Q: The target is an N-acetyltransferase domain-containing protein from Gammaproteobacteria: MNETTNQNTQKANYTLSPYEGVMSSEMIALFTQTFSDSEGEVEGKTIGSLVGDLLSTTPERELKGFVAKQDNRLIAGVLFTPLRFENGEVGYLLSPMATLTECQGKGVGQALINFGLEHLKQQGIELVFTYGDPNFYSRVGFQPVTEAQFKAPHTLSFPHGWLAQSLVGELTPIQGTSSCVQGLDSPAYW

The starting design is a 64-residue minibinder: MLTEEEKRFKEELREFARSRGQEAIFSIFSGEPQGPPIMILEHNLTEETLEEVKEKIREWYESR

A model of the two together, with the target as the first chain:
Amino acid sequence: MNETTNQNTQKANYTLSPYEGVMSSEMIALFTQTFSDSEGEVEGKTIGSLVGDLLSTTPERELKGFVAKQDNRLIAGVLFTPLRFENGEVGYLLSPMATLTECQGKGVGQALINFGLEHLKQQGIELVFTYGDPNFYSRVGFQPVTEAQFKAPHTLSFPHGWLAQSLVGELTPIQGTSSCVQGLDSPAYW
Amino acid sequence: MLTEEEKRFKEELREFARSRGQEAIFSIFSGEPQGPPIMILEHNLTEETLEEVKEKIREWYESR
Repeated sequence: MNETTNQNTQKANYTLSPYEGVMSSEMIALFTQTFSDSEGEVEGKTIGSLVGDLLSTTPERELKGFVAKQDNRLIAGVLFTPLRFENGEVGYLLSPMATLTECQGKGVGQALINFGLEHLKQQGIELVFTYGDPNFYSRVGFQPVTEAQFKAPHTLSFPHGWLAQSLVGELTPIQGTSSCVQGLDSPAYW
Repeated sequence: MLTEEEKRFKEELREFARSRGQEAIFSIFSGEPQGPPIMILEHNLTEETLEEVKEKIREWYESR
């Protein structure tokens, strides 16, 4: 069990560790609560169900999750799942991520993502993607890419949010289509 | 927390779907970090309406 106490966060103590399947209910509750706080109970419940489906349908060997805990409570979570290209190359997609509402704005999410990225690198993963806010993700090493460089699994409604990084060197475009895991494989999500 | 602009746009999308006799739940990933893309969740949109909604989302982001 590899846990890291982050001593850099504004005097708050929390630990970082890999996600384990026994945490599935806590992970679902984290996403449910965070999105309920921001959008309402209907949205929060729906997002919680999406996370539950993602956790249950993604093979354990393929799911790379990471969590932050404080006072024996999950305060942040992030999931990485495979993004497979037609030519056989495999990258990992960061999605989704949440930080508990009262813990936001304190660097917890950045620390958690960096913790996850280092673990992925040590496991031999070379290429990571995310689909989200370029202003935030640039702080943890992501840069904009185009659909011409790396095709997304579905046509994007927000192409400026298509981001990637290499954990080993420079980004090199990959030809051909890509596919994500079943739990993210809806054109409505992209 | 969603901005007032984001709340209005979600309602605009919902009203558009309803004008076609269709329903959808829209969510903006607003955890840390702020401002993830709008997702279309549980819905009964036709393929045509889904494509139109995605184009409205794209246009909204381009206009900001």

Where do they meet?

A: The binder's first helix and two strands meet a helical stretch of the target carrying Glu39, Glu43, Thr46 and Ile47. A binder loop reaches toward target Thr99 and Tyr131, and the binder's second helix lies along target Thr155 to Pro159 and beside Ala188. All structures and outcomes here come from computation, with nothing measured in an experiment.

Q: What does Lys54→Asn do in the binder's second helix?

A: Predicted affinity decreases. Lysine hydrogen-bonds to the backbone of target Thr155 and Pro187, while asparagine keeps only the contact with Ser157. It is probably too short to bridge those backbone groups.

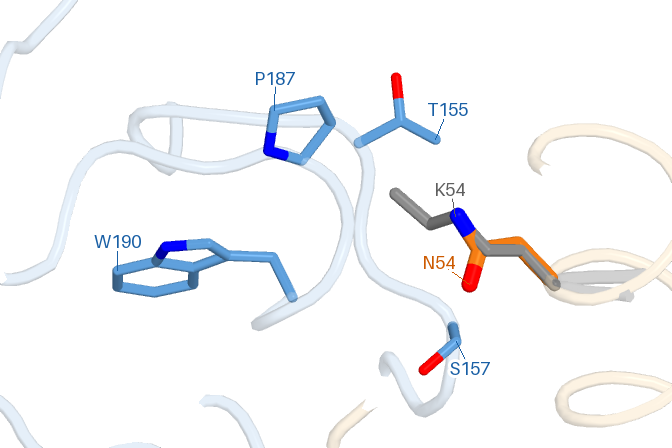
Lys54→Asn, with the old side chain gray, the new one orange, and target Thr155, Ser157 and Pro187 blue. Dashes in these pictures mark polar contacts in a single prediction; some don't hold up in repeat predictions, and the text doesn't count them.

Q: And Glu32→Pro, in the loop between the strands?

A: Predicted affinity is about the same. The hydrogen bond to target Thr99 goes, but proline rests against Met97, Ala98, Thr99 and Gln104, which may compensate. Glu32 stays.

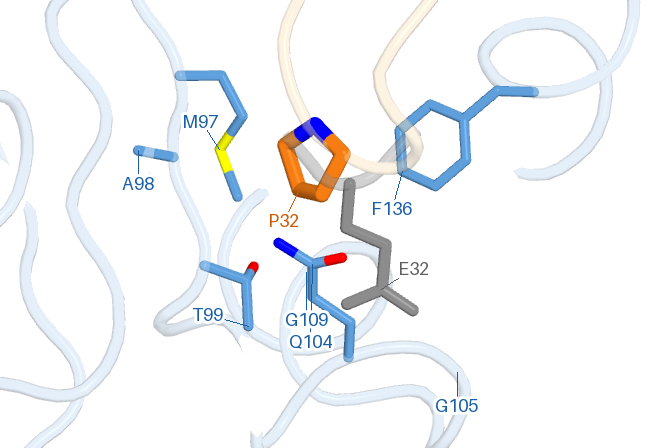
Glu32→Pro beside target Met97, Ala98, Thr99 and Gln104.

Q: What about Tyr61→Phe in the second helix?

A: The calculation has no real preference, so tyrosine remains. Either ring lies against target Phe158, suggesting that the hydroxyl adds little.

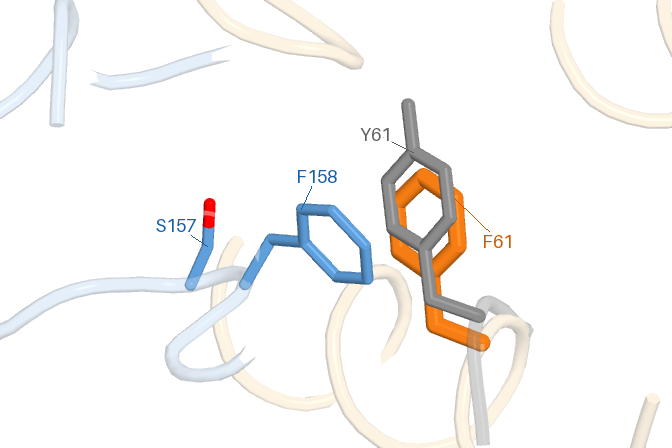
Tyr61→Phe with target Ser157 and Phe158.

Q: How does His43→Tyr fare, just after the second strand?

A: It is expected to make little difference and is not kept. Tyrosine settles against target Ala188, which histidine only grazes, but the closer contact brings no evident benefit.

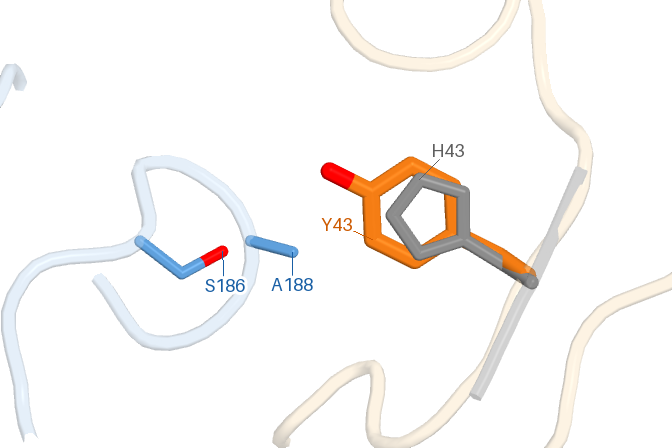
His43→Tyr near target Ser186 and Ala188.

Q: What happens with Lys54→Met?

A: This variant is disfavored by the calculation. Both hydrogen bonds to the target backbone disappear, and binder Leu50 loses contact with target Ala188. Methionine has roughly lysine's reach but cannot donate a hydrogen bond. Together with the asparagine result, this suggests the position needs both length and a donor.

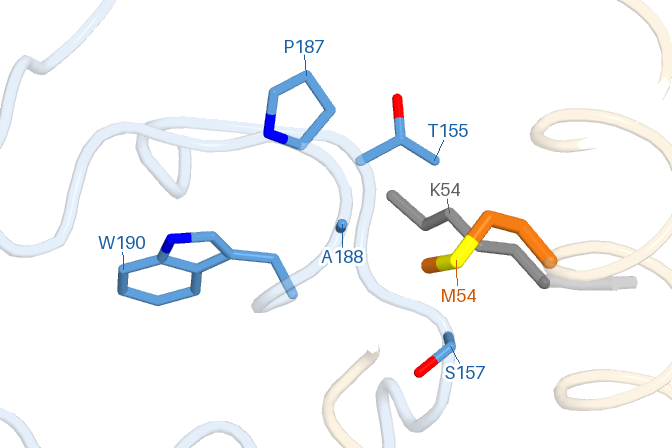
Lys54→Met among target Thr155, Ser157, Pro187 and Ala188.

Q: Suppose Pro33→Ser in the loop comes with Leu41→Phe in the second strand?

A: Predicted affinity holds level. Serine meets target Phe35, and phenylalanine adds target Leu50 and Tyr189 to leucine's contacts with Thr46 and Ile47. Binder Glu42, meanwhile, loses target Thr46. Neither swap is carried forward.

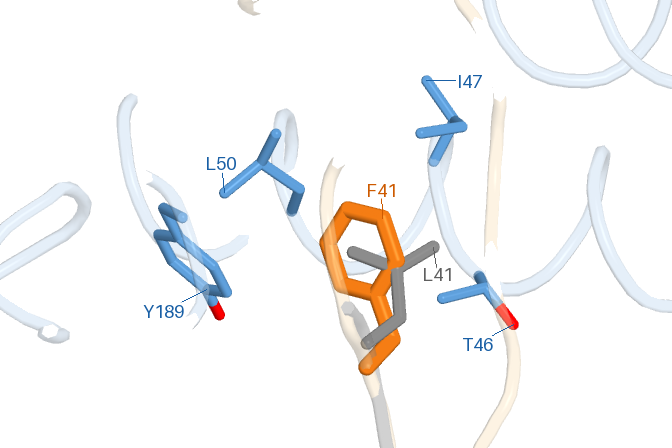
Leu41→Phe beside target Thr46, Ile47, Leu50 and Tyr189.

Q: And Pro37→Val, farther along the loop?

A: The calculation rates it about equal, and proline stays. Valine keeps target Tyr131 but gives up Gly132 and Phe158. Binder Pro36 picks up target Asp133 and Phe158, perhaps offsetting the loss.

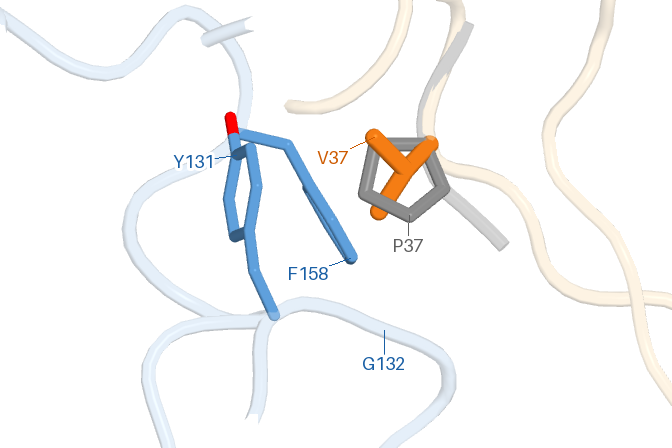
Pro37→Val with target Tyr131, Gly132 and Phe158.

Q: What does Ile57→His do in the second helix?

A: It is expected to hurt. Isoleucine sits against target Ser157, whereas histidine contacts Phe158, and binder Lys54 loses its hydrogen bond to target Thr155. The polar ring may unsettle this patch more than new contacts elsewhere can repay.

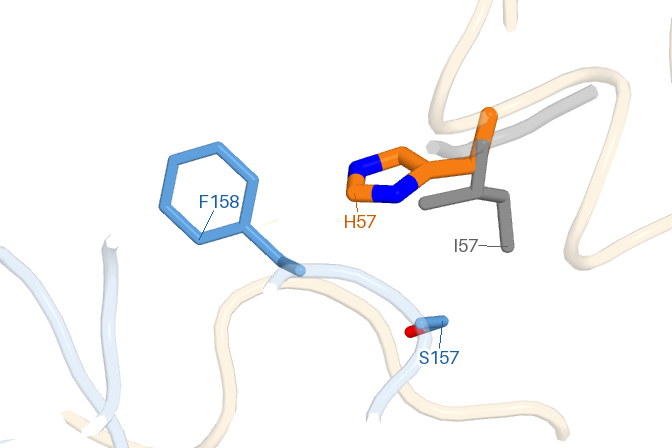
Ile57→His next to target Ser157 and Phe158.

Q: How about Lys54→Asn together with Arg58→Tyr, a helical turn away?

A: Predicted affinity is lower. Tyrosine keeps arginine's contact with target Pro159 and adds Ser157, and binder Glu62 gains a hydrogen bond to target His160. However, lysine's bonds to the target backbone are gone again. Asn54 is disfavored alone and could explain the result, while the separate effect of Tyr58 is unknown.

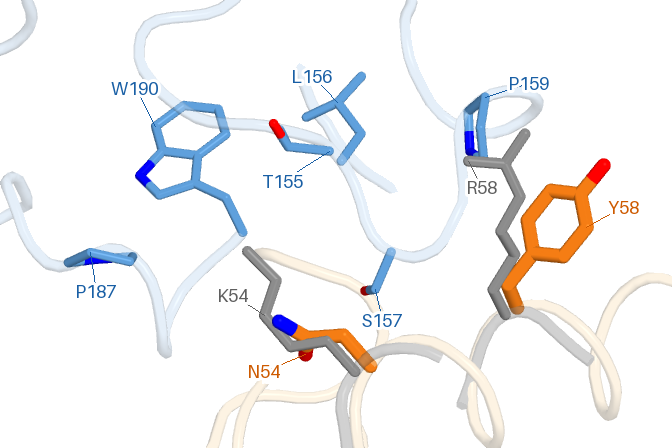
Lys54→Asn and Arg58→Tyr with target Thr155, Ser157, Pro159 and Pro187.

Q: And Glu42→Arg in the second strand, paired with Tyr61→Ile?

A: The calculation disfavors the pair. Arginine keeps target Thr46 and adds a hydrogen bond to Ser49, and isoleucine still touches Phe158. Yet binder Pro37 loses target Tyr131 and Gly132, and binder Ile57 loses target Ser157. That lost packing may matter, but neither swap can be blamed individually.

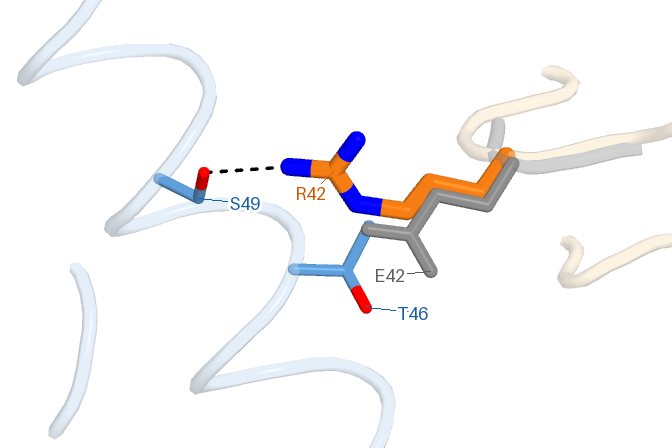
Glu42→Arg beside target Thr46 and Ser49.

Q: What comes of two loop swaps, Ser30→Arg and Pro33→Ser?

A: Predicted affinity is essentially unchanged, so the starting design remains the running best. Neither residue at position 30 makes lasting contact with the target. Ser33 meets target Phe35, where proline only brushes Met97.

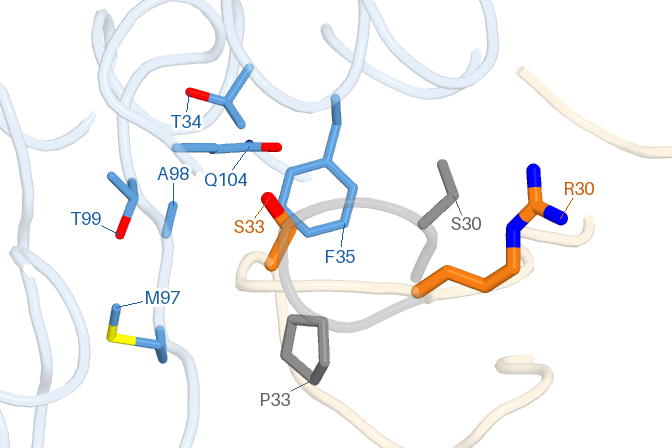
Ser30→Arg and Pro33→Ser, with the old binder laid onto the new pose, near target Thr34, Phe35 and Met97.

Q: What about Pro36→Phe in the same loop?

A: Predicted affinity increases, and this variant becomes the running best. Proline has no consistent partner, while phenylalanine reaches target Ser95, Tyr131, Tyr189 and Trp190. The ring probably fills a largely aromatic pocket, burying surface that proline cannot reach. Binder Ile25 also gains target Glu43, and binder Pro33 gains target Ser38.

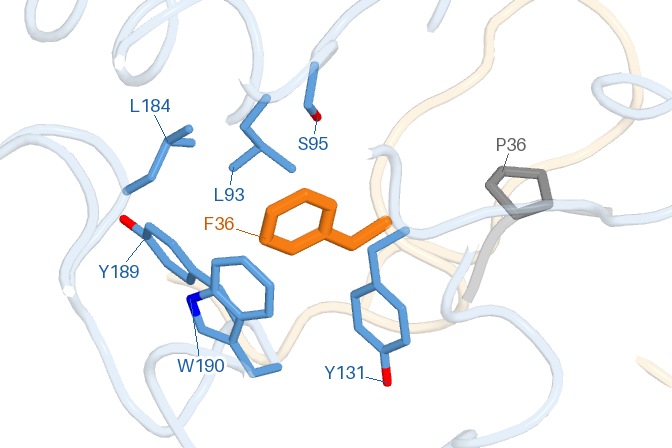
Pro36→Phe, with the old binder laid onto the new pose, among target Ser95, Tyr131, Tyr189 and Trp190.

Q: With Phe36 in place, how does Phe26→Tyr fare in the first strand?

A: It is expected neither to help nor to hurt, and is dropped. Both rings only skim target Glu39 and Glu43. Binder Arg58 loses a hydrogen bond to the backbone of target Leu156, at no apparent cost.

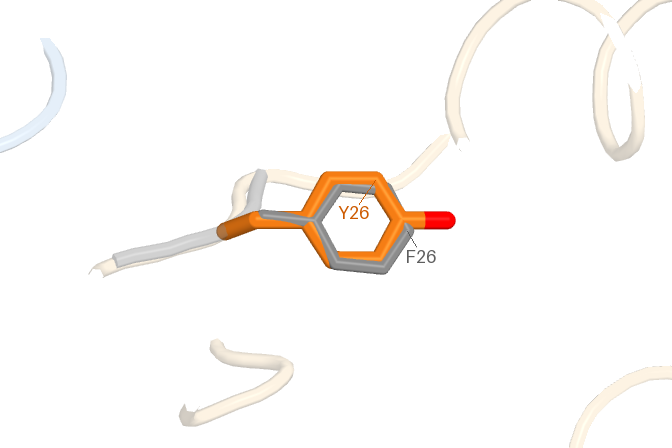
Phe26→Tyr, with no target residue close enough to draw.

Q: And Ile38→Leu in the second strand?

A: Predicted affinity hardly moves, so isoleucine stays. These similar hydrophobic side chains both sit at the fringe of target Ser157 and Tyr189, apparently with little to gain or lose.

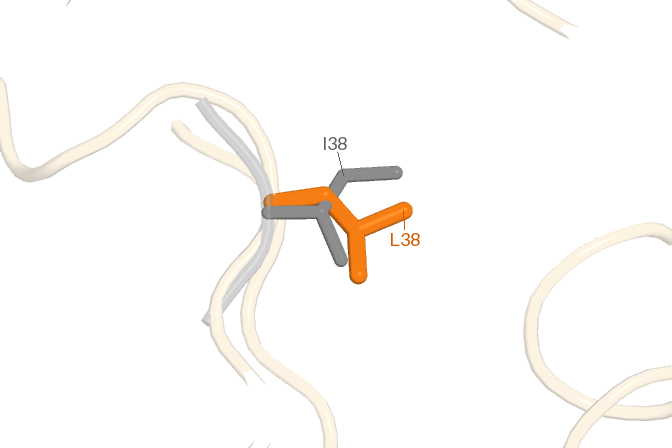
Ile38→Leu, with no target residue near enough to show.

Q: What does Ile57→Ala do?

A: Predicted affinity is lower than for the running best. Alanine scarcely reaches target Ser157. As histidine also gives up that packing, isoleucine's branched, nonpolar shape seems to suit the spot.

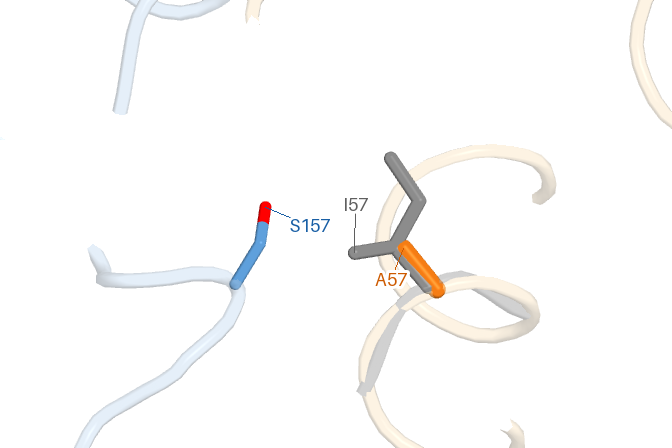
Ile57→Ala opposite target Ser157.

Q: How about Phe29→Ser with Pro33→Ser, both in the loop?

A: The pair is favored by the calculation and becomes the running best. With Phe36 present, neither residue at position 29 engages the target steadily. Pro33 touches target Thr34, Phe35, Ser38 and Ala98, while serine keeps only Phe35. Binder Glu32, however, trades a hydrogen bond from its backbone to target Gln104 for a backbone pairing with Thr99 and a bond to the backbone of Gly105.

The serines may let the loop settle differently. Neither gets sole credit, since Ser29 never appears alone and both earlier pairs containing Ser33 come out level.

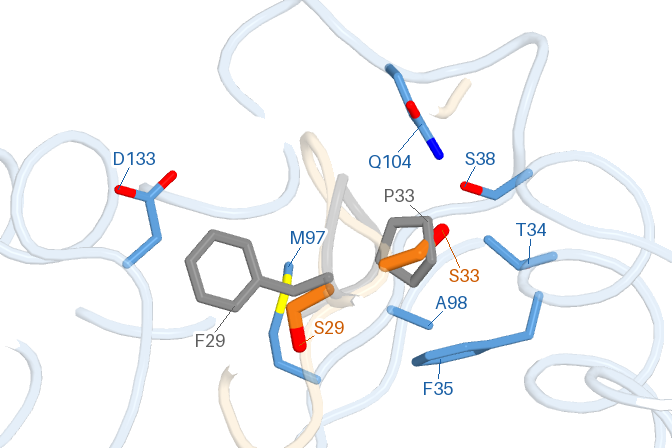
Phe29→Ser and Pro33→Ser near target Thr34, Phe35, Ser38 and Ala98.

Q: Which design is best overall?

A: The one carrying Phe29→Ser, Pro33→Ser and Pro36→Phe: MLTEEEKRFKEELREFARSRGQEAIFSISSGESQGFPIMILEHNLTEETLEEVKEKIREWYESR

The calculation favors it over the start by a large margin, and its interface is predicted with confidence.

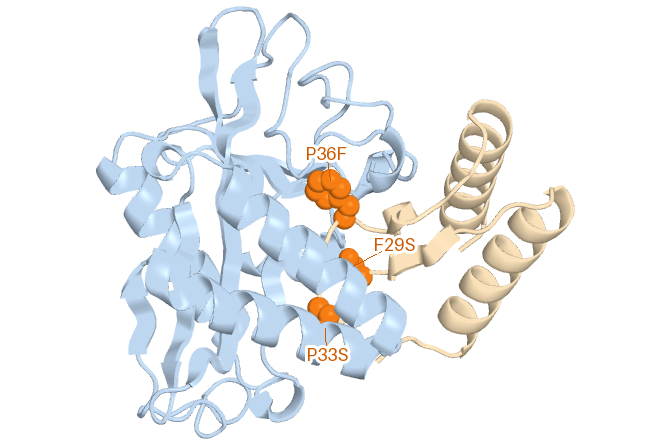
The final complex, with the target pale blue, the binder pale orange, and the changed side chains Ser29, Ser33 and Phe36 as orange spheres.

Q: So what does this target want from a binder?

A: The predictions favor an aromatic ring at binder position 36, nestled in the final model among target Leu93, Ser95, Tyr131, Leu184, Tyr189 and Trp190. Alongside it they favor serines at 29 and 33 together, in a loop whose Glu32 and Gln34 pair with the backbones of target Thr99 and Met97. In the second helix, they prefer a long hydrogen-bond donor, lysine, at 54 to bridge target Thr155 and Pro187, and isoleucine at 57 against target Ser157.

The model also retains salt bridges from binder Lys10 to target Glu39 and Glu43, and a backbone pairing of binder Ile40 with target Ala188, though no swap tests them.

The predictions argue against shortening Lys54 or removing its amine, against a tiny side chain or polar ring at 57, and against combining Arg42 with Ile61. Extra contact alone, as with Tyr43, need not raise predicted affinity.